# Designing a minibinder against a MazG domain protein

The target is a MazG nucleotide pyrophosphohydrolase domain-containing protein from Oscillospiraceae.

Target sequence: METIEFDKQPIEKALEDWGAEITGINTLLGCCELLAGLAEEATELAQAALKMRRTLDKSNPTPMTTGDASRNLNEEFADVLLCAAVLGFDREEIARIIREKAARWSTRLEEGCDNV

Starting binder: MEILHRVLRAVQEKEGLDPQQKENNIAHARHLIAYDDAGDRAAFDQQLSRFQQLVEFYLAQARSESNQALYRQLRSLLAQARREARAR

Here is the predicted structure of the unmutated complex.
Amino acid sequence: METIEFDKQPIEKALEDWGAEITGINTLLGCCELLAGLAEEATELAQAALKMRRTLDKSNPTPMTTGDASRNLNEEFADVLLCAAVLGFDREEIARIIREKAARWSTRLEEGCDNV
Amino acid sequence: MEILHRVLRAVQEKEGLDPQQKENNIAHARHLIAYDDAGDRAAFDQQLSRFQQLVEFYLAQARSESNQALYRQLRSLLAQARREARAR
Repeated sequence: METIEFDKQPIEKALEDWGAEITGINTLLGCCELLAGLAEEATELAQAALKMRRTLDKSNPTPMTTGDASRNLNEEFADVLLCAAVLGFDREEIARIIREKAARWSTRLEEGCDNV
Repeated sequence: MEILHRVLRAVQEKEGLDPQQKENNIAHARHLIAYDDAGDRAAFDQQLSRFQQLVEFYLAQARSESNQALYRQLRSLLAQARREARAR
């Protein structure tokens, strides 16, 4: 019955804790193999997202509970994050792109709401 | 092989490089140095090919002129390392 407060950046901390192993994987697999792995995990993430959606919109029949779908979605998302970390994307550049995309998405939604 | 030490130094001294890219580049350079010292030609050739692919990937993604210059330098140095390794 204890409330546990988590670090605000737990994903980054997990990757930092395993930084040496992540670097090692990069040297062992080659960039082309890692890109193929990223594509595979992205496909599995897409499938997991669609399964999760089906559990929420109550379409039947579905063999997977919402809880199971949520755990699977988290696993596939973690796999994508790990693949990207191993490849070594430029995190400052990715952050810059995220800010641009978030602003553009928000703007599109506001423009739609302006119509009465 | 002296060219590999130039590769390692260029990466170690580079400012503003993504920390994970920097560690990846350093590790590749250190593996090449170790394999060259040991005379392990098969491991050296394989690791050099991986590093060359990685450099091309990072160069294609680089947005700053400074990072682009680093990766063009690494491309050239690794090609020279390949030629020197074949000459042995």

All structures and effects on binding here are computed estimates, and none has been tested experimentally.

## The binder's second and third helices and adjoining loops

Give me a call on Asp18Lys/Ala27Gly/His28Asn in the starting binder: keep, cut, or indifferent?

Result: Cut; predicted binding worsens sharply. This candidate has no reliable pose, so only the original contacts offer clues. The binder's loop residue Asp18 forms a salt bridge with target Arg91, which lysine would probably repel. In the second helix, His28 hydrogen-bonds to target Asn26 and rests on Thr27, while glycine in place of the peripheral Ala27 could loosen the helix.

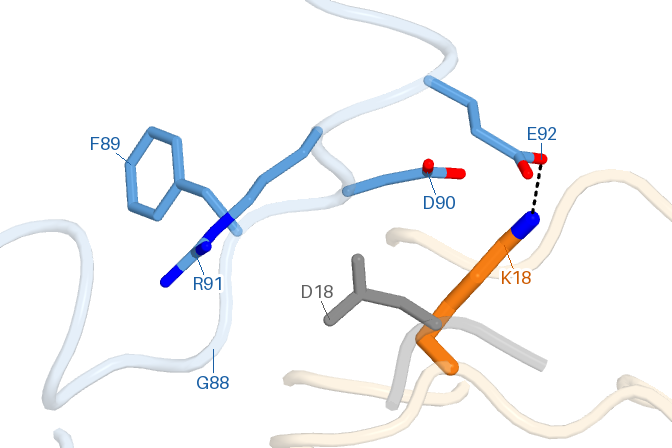
Asp18Lys beside target Asp90 and Arg91, with the old side chain gray, the new one orange and target residues blue. Here and below, any dashes link polar atoms that lie close in one sampled model; the description keeps to bonds found in a majority of the models.

If you tried Gln20Leu/Gln61Leu/Arg63Gln, what outcome for binding would you anticipate?

Result: A predicted decline. On the binder's second helix, position 20 trades a hydrogen bond to target Thr23 for packing against Ala85 and Arg91. On the third, binder residues 57 and 61 both lose their packing on target Phe89. Gln63, in the following loop, still meets target Glu93 but lacks arginine's salt bridge. The new packing apparently cannot cover these losses.

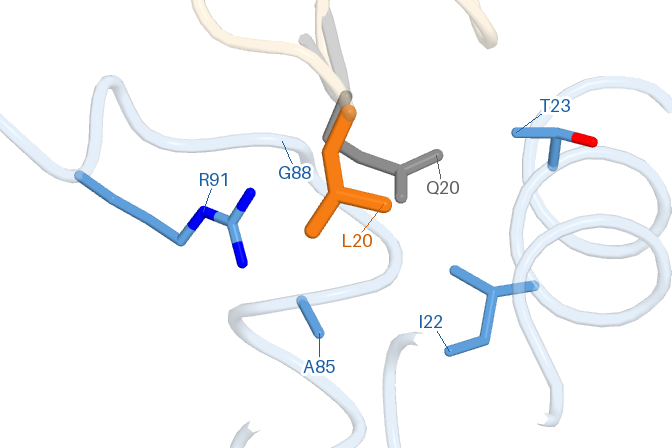
Gln20Leu near target Thr23, Ala85 and Arg91.

Thinking about Gln20Tyr/Leu54Tyr/Phe57Leu for the binder. Worth it?

Result: Probably not; binding is predicted to fall. Tyr20 hydrogen-bonds to target Arg91, but the binder's Asp18 loses its salt bridge there. On the third helix, Tyr54 reaches farther than leucine and bonds to the target backbone at Asn26 and Leu29. Leu57 keeps target Cys31 while releasing Leu35, Leu87 and Phe89. New hydrogen bonds need not make a better interface overall.

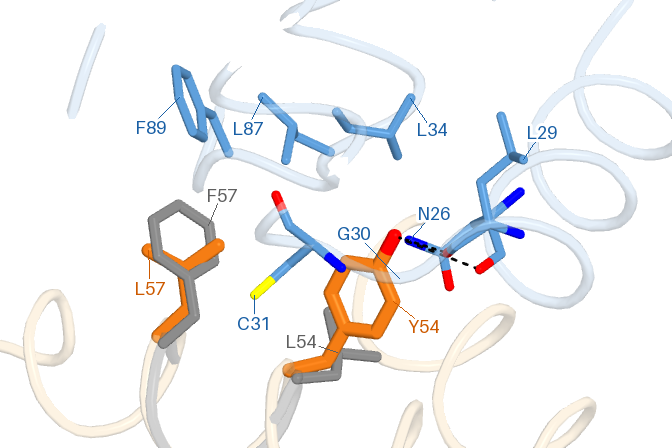
Leu54Tyr/Phe57Leu near target Asn26, Cys31, Leu87 and Phe89.

Would the binder bind better or worse after Pro19Glu/Asn24Phe/Gln61Glu?

Result: Much worse, by prediction. No dependable complex emerges. Phenylalanine cannot reproduce the hydrogen bond from binder Asn24, on the second helix, to the backbone of target Val86. The glutamates replace Pro19, which only grazes target Arg91, and Gln61, which lies on target Phe89. Their charge might be unwelcome near target Asp90 and Glu93, but the cause is unresolved.

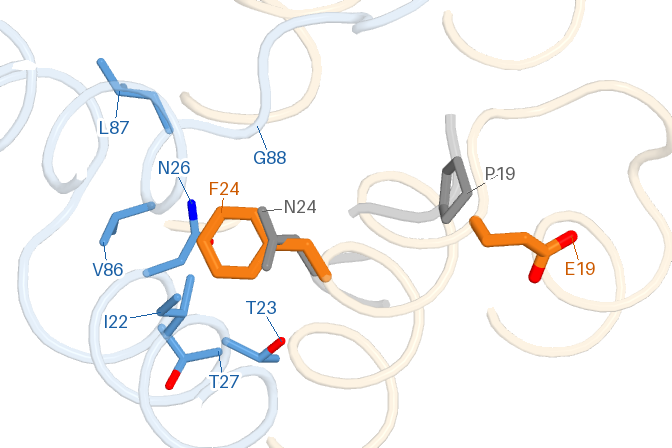
Asn24Phe/Pro19Glu drawn on the starting pose, near target Asn26, Val86 and Gly88.

What is your call on Gln20Arg/Gln61Leu/Gln80Arg: keep, cut, or indifferent?

Result: Keep; predicted binding improves. The longer Arg20 retains the hydrogen bond to target Thr23, adds one to the Gly19 backbone and packs against Ile22. Leu61 only brushes target Phe89, and position 80, on the fourth helix, makes no lasting contact before or after. Arg20 shows the clearest gain in contacts, though its effect is not isolated. All three mutations carry forward in the incumbent, the best design so far.

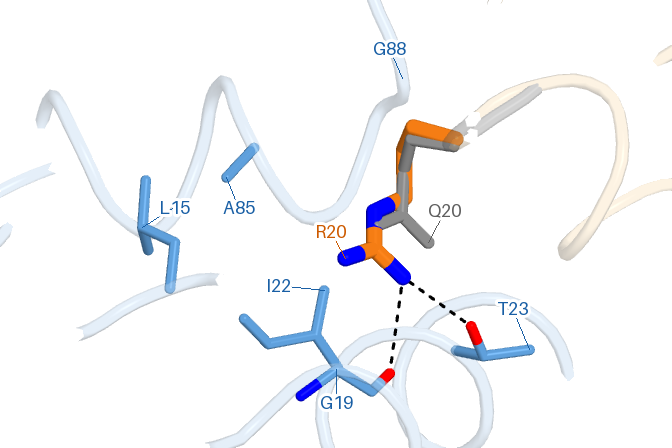
Gln20Arg beside target Gly19, Ile22 and Thr23.

## Contacts along the target's Thr23–Cys32 and Ala85–Arg91 stretches

What would you anticipate from Glu23Gln/Asn24Trp/Gln47Glu in the incumbent?

Result: A steep predicted decline. The model cannot settle on a pose. Tryptophan may be too bulky where binder Asn24 meets target Asn26. On the third helix, Gln47 hydrogen-bonds to the backbone of target Thr27, and glutamate loses the amide that can donate such a bond. Binder Glu23 has little contact to lose.

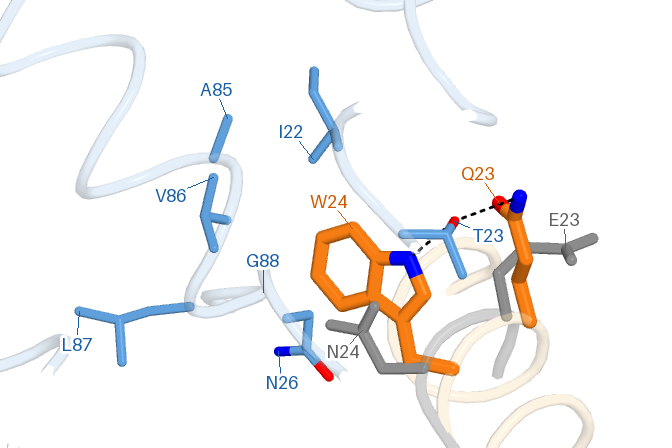
Asn24Trp/Glu23Gln near target Thr23, Asn26 and Val86.

Is Gln47Gly/Arg50Ile/Gln53Ile worth making?

Result: Probably not; a large loss of binding is predicted. The placement of this candidate is uncertain. In the incumbent's third helix, Gln47 bonds to the backbone of target Thr27, and Arg50 to that of Thr27 and Leu28. Glycine and isoleucine cannot supply these side-chain hydrogen bonds, which plausibly matters more than replacing Gln53 at the fringe of target Cys31 and Cys32.

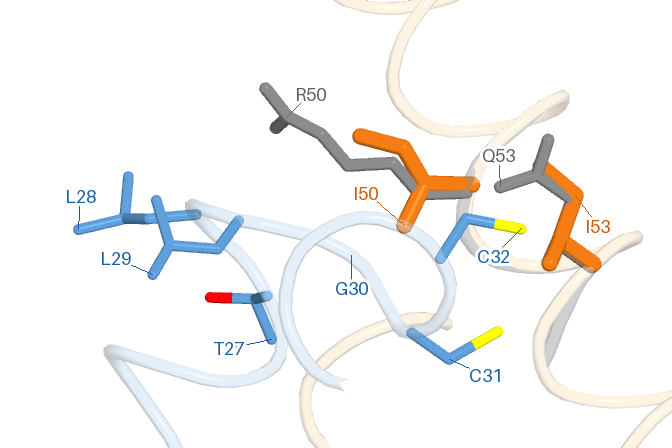
Arg50Ile/Gln53Ile drawn on the incumbent's pose, beside target Thr27 through Cys32.

Does binding get better or worse with Asp18Ala/Gln21Glu/Glu23Gln?

Result: Far worse, the model suggests. Ala18 still touches target Asp90 but gives up the salt bridge and backbone hydrogen bond with Arg91. On the second helix, Glu21 loses glutamine's bond to the target's Gly88 backbone, while position 23 stays marginal. Binder Tyr58 picks up a bond to Gly88, apparently too little to restore the hold on this target loop.

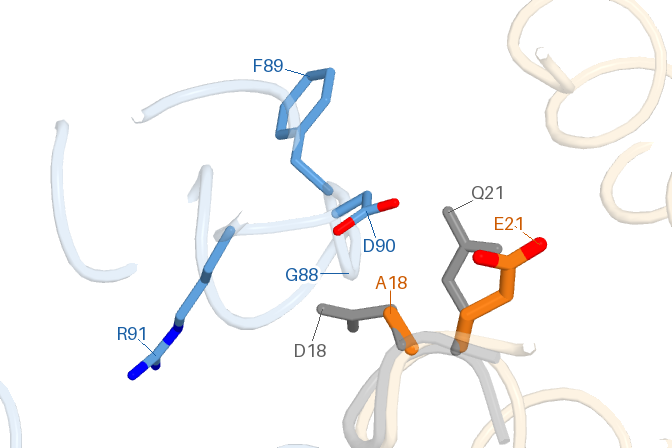
Asp18Ala/Gln21Glu against target Gly88, Asp90 and Arg91.

Keep, cut, or indifferent on Arg20Gln/Gln52Glu/Ala79Lys?

Result: Indifferent; predicted binding is about flat, and the incumbent stays. Gln20 keeps target Thr23 and Gly88 but lets go of Gly19 and Ile22. Binder positions 52 and 79, on the third and fourth helices, have no stable target contact in either form. Since reversing Gln20Arg costs so little here, arginine alone may not explain the earlier gain.

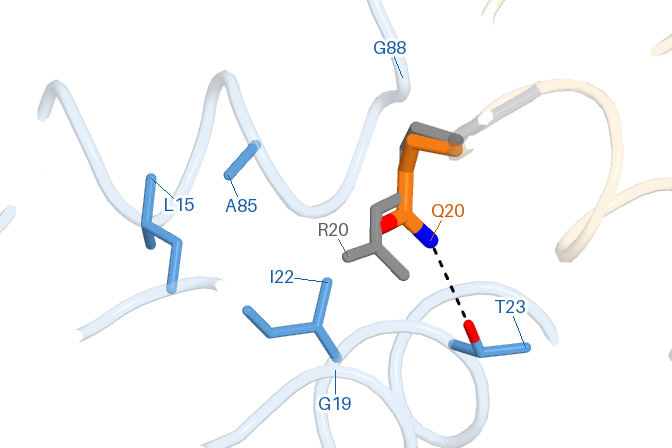
Arg20Gln near target Gly19, Ile22, Thr23 and Gly88.

If you tried Asn24Tyr/Asn25Ser/Gln53Asp, what would you expect?

Result: A predicted improvement. Where Asn24 packed only on target Asn26, Tyr24 also covers Ile22, Thr23, Val86, Leu87 and Gly88, and hydrogen-bonds to the Ala85 backbone. A broad ring with a polar tip seems well suited to this gap between target helices.

The binder's Arg20 shifts away from target Gly19, Ile22 and Thr23 to pack on Leu15 and Ala85 and form a salt bridge with Glu12. Asp53 settles against target Cys32, and position 25 stays out of contact. Tyr24 is the likeliest contributor, but the credit belongs to the set, which becomes the incumbent.

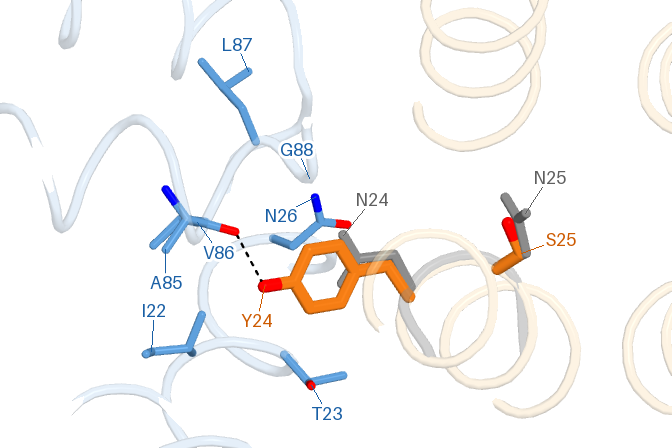
Asn24Tyr/Asn25Ser beside target Ile22, Asn26, Ala85 and Val86.

## The helical faces opposite target Thr23 and Leu87

Thinking about Glu23Arg/Tyr58Trp/Arg63Asn. Worth it?

Result: Probably not; weaker binding is expected. Arg23 keeps the hydrogen bond that binder Glu23 now makes to target Thr23 and adds a salt bridge with Glu16. Trp58, on the third helix, bonds to the target backbone at Gly88 as well as Leu87, and Asn63 stays on Glu93. Binder Arg50 and Asp53 lose packing on target Gly30 and Cys32, but the contacts do not clearly explain the decline.

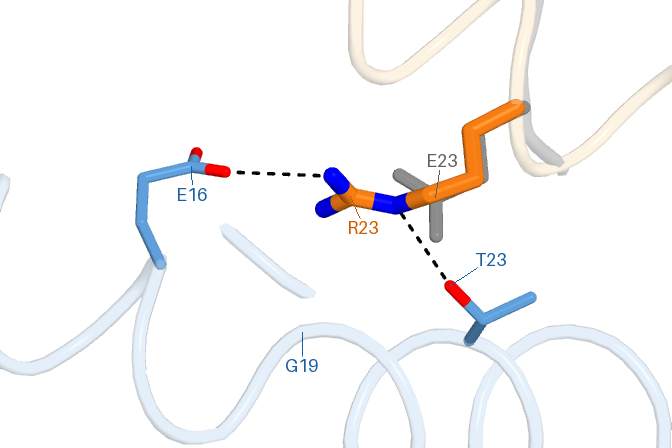
Glu23Arg near target Glu16, Gly19 and Thr23.

Would His28Asn/Phe57Tyr/Tyr58Glu leave binding better or worse?

Result: Considerably worse, as modelled. No trustworthy pose is found. Binder Phe57 sits among target Cys31, Leu35, Leu87 and Phe89, a greasy patch where an added hydroxyl may lack a partner. Glu58 cannot donate a hydrogen bond to the target's Leu87 backbone as tyrosine can, and Asn28 removes a ring from target Thr27. Any of these could contribute.

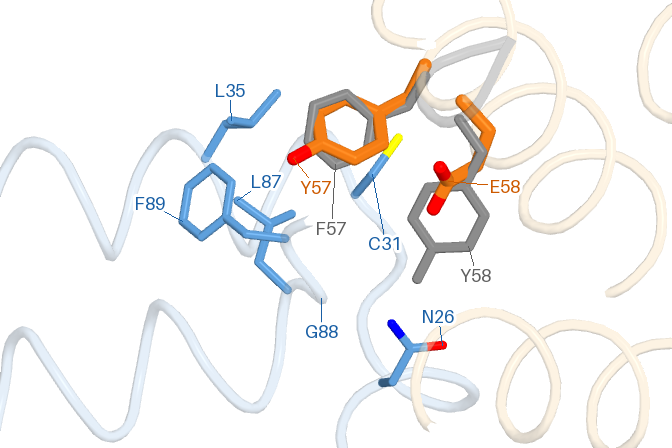
Phe57Tyr/Tyr58Glu near target Cys31, Leu35, Leu87 and Phe89.

Give me a call on Met1Ser/Tyr24Asn/His28Asn: keep, cut, or indifferent?

Result: Cut; computed binding worsens. Asn24 shrinks back to target Asn26 and the Val86 backbone, and binder Arg20 leaves target Glu12 for its former site by Gly19 and Ile22. Asn28 preserves the hydrogen bond to target Asn26 but loses packing on Thr27. The binder's first residue is out of contact either way. This fits a role for Tyr24, although His28Asn clouds the comparison.

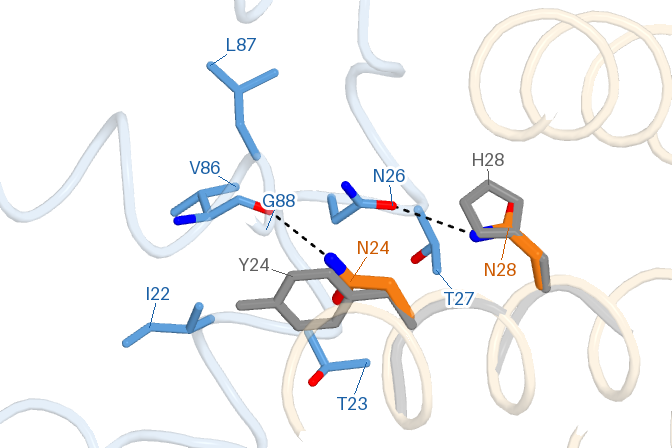
Tyr24Asn/His28Asn near target Asn26, Thr27 and Val86.

What outcome would you anticipate for Asp18Tyr/Tyr24Gln/Tyr58Ile?

Result: A severe predicted decline. The candidate lacks a convincing pose. Tyr18 has no charge to pair with target Arg91, Gln24 has no ring to spread between target Ile22 and Val86, and Ile58 has no hydroxyl for the target's Leu87 backbone. Weakening these neighboring contacts together probably undermines the fit.

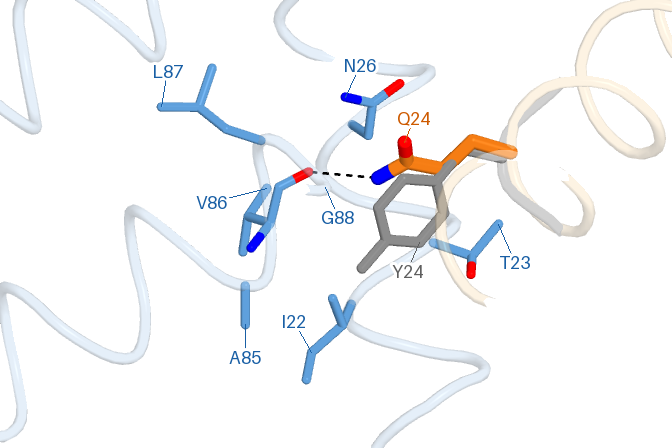
Tyr24Gln among target Ile22, Asn26, Ala85 and Val86.

## The binder's reach toward target Ala85 and the Leu28–Cys31 turn

Would Arg20Gln/Arg50Leu/Tyr58Met be worth a try?

Result: Probably not; binding is predicted to drop steeply. Gln20 forfeits the salt bridge with target Glu12 and only skims the surface. Leu50 packs on target Leu28 and Leu29 but cannot bond to the backbone, and Met58 hardly reaches target Leu87 or Gly88. Binder Phe57 also loses target Phe89. Hydrophobic side chains seem poor substitutes where the target offers backbone hydrogen bonds.

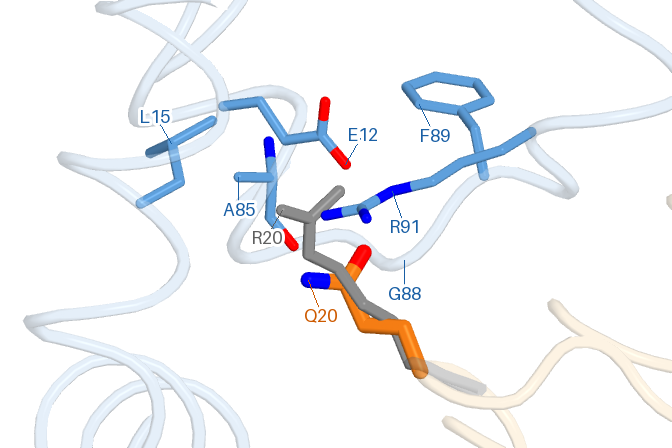
Arg20Gln near target Glu12, Leu15, Ala85 and Arg91.

Would the binder bind better or worse after Arg20Lys/Arg50Lys/Phe57Leu?

Result: Neither; it is predicted to be similar, so the incumbent remains. Lys20 loses target Glu12 and merely grazes Gly19. Lys50 gives up the bond to target Thr27 but keeps the one to the Leu28 backbone, and packs on Leu29 and Gly30. Leu57 retains only target Cys31. These losses are surprisingly well tolerated, suggesting that neither the Glu12 salt bridge nor the full reach of Phe57 is essential.

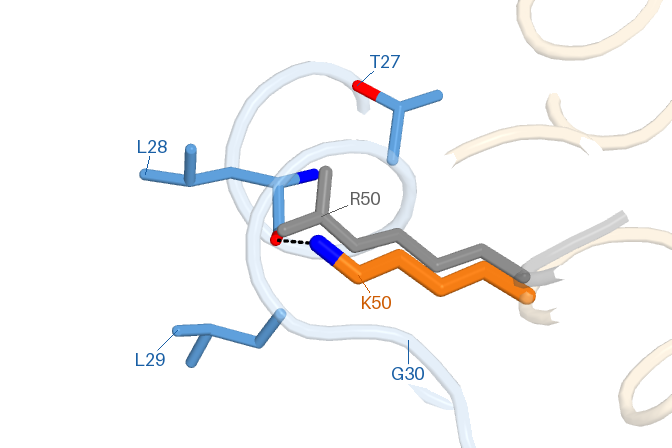
Arg50Lys beside target Thr27, Leu28, Leu29 and Gly30.

Your call on Tyr24Phe/His31Gln/Leu54Gln: keep, cut, or indifferent?

Result: Cut; binding is expected to weaken. Phe24 preserves most of tyrosine's packing but loses target Leu87 and, lacking a hydroxyl, the bond to the Ala85 backbone. Gln31, on the second helix, abandons histidine's hydrogen bond and packing at target Thr27, and binder Arg50 loses its bond there too. A new hydrogen bond from Gln54 to target Asn26 apparently falls short of compensating.

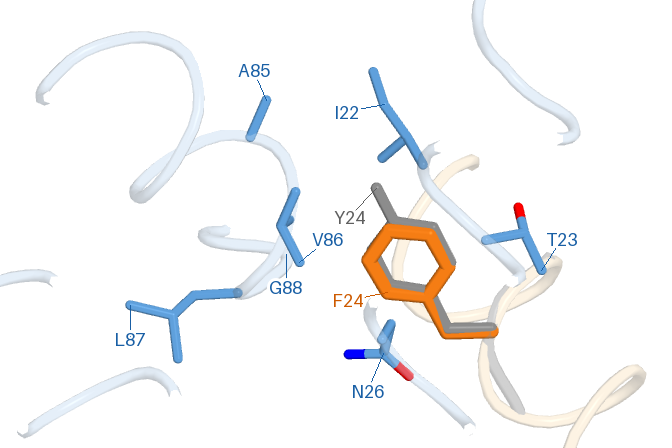
Tyr24Phe among target Ile22, Ala85, Val86 and Leu87.

If you tried Arg20Met/Tyr24Phe/Phe57Met, what would you expect for binding?

Result: A large predicted decline. Uncharged Met20 loses target Glu12 and makes only glancing contacts. Phe24 again lacks the bond to target Ala85, and Met57 holds target Cys31, Leu35 and Leu87 but not Phe89. The salt bridge from binder Asp18 to target Arg91 also disappears. Since changes at 20 and 57 were tolerated in another candidate, the lost Ala85 and Arg91 interactions are reasonable suspects.

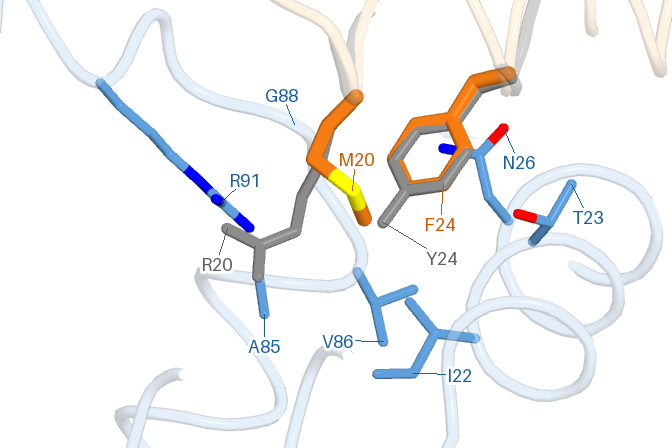
Tyr24Phe/Arg20Met near target Ile22, Ala85, Gly88 and Arg91.

## The complex as a whole

The best design carries Gln20Arg/Asn24Tyr/Asn25Ser/Gln53Asp/Gln61Leu/Gln80Arg. It is predicted to bind far better than the starting binder, and its interface is modelled with confidence.

Final binder: MEILHRVLRAVQEKEGLDPRQKEYSIAHARHLIAYDDAGDRAAFDQQLSRFQDLVEFYLALARSESNQALYRQLRSLLARARREARAR

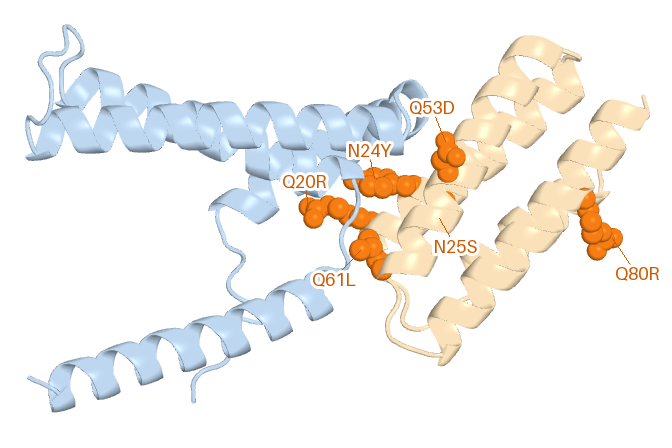
The final complex, with the target pale blue, the binder pale orange and side chains that differ from the start as orange spheres.

What does this target want from a binder? Every candidate combined mutations, so preferences at single positions are inferences.

The predictions favor tyrosine at binder position 24, packing between the target's Ile22–Asn26 and Val86–Gly88 stretches while bonding to the Ala85 backbone. They favor aspartate at 18, facing target Arg91; every candidate that replaced it or lost that salt bridge fared worse.

They also favor hydrogen-bond donors against the target's backbone: Gln21 for Gly88, Gln47 for Thr27, arginine or lysine at 50 for Leu28, and Tyr58 for Leu87. Binder His28 and His31 are best left against target Asn26 and Thr27. Position 57 suits a hydrophobe, with phenylalanine covering the most and leucine tolerated in one combination. Position 20 is more flexible, with arginine reaching target Glu12 but appearing dispensable.

The predictions argue against replacing these donors with acidic or purely hydrophobic side chains, removing the hydroxyl or ring of Tyr24, and adding new contacts at the expense of those that already hold the binder against the target's loops.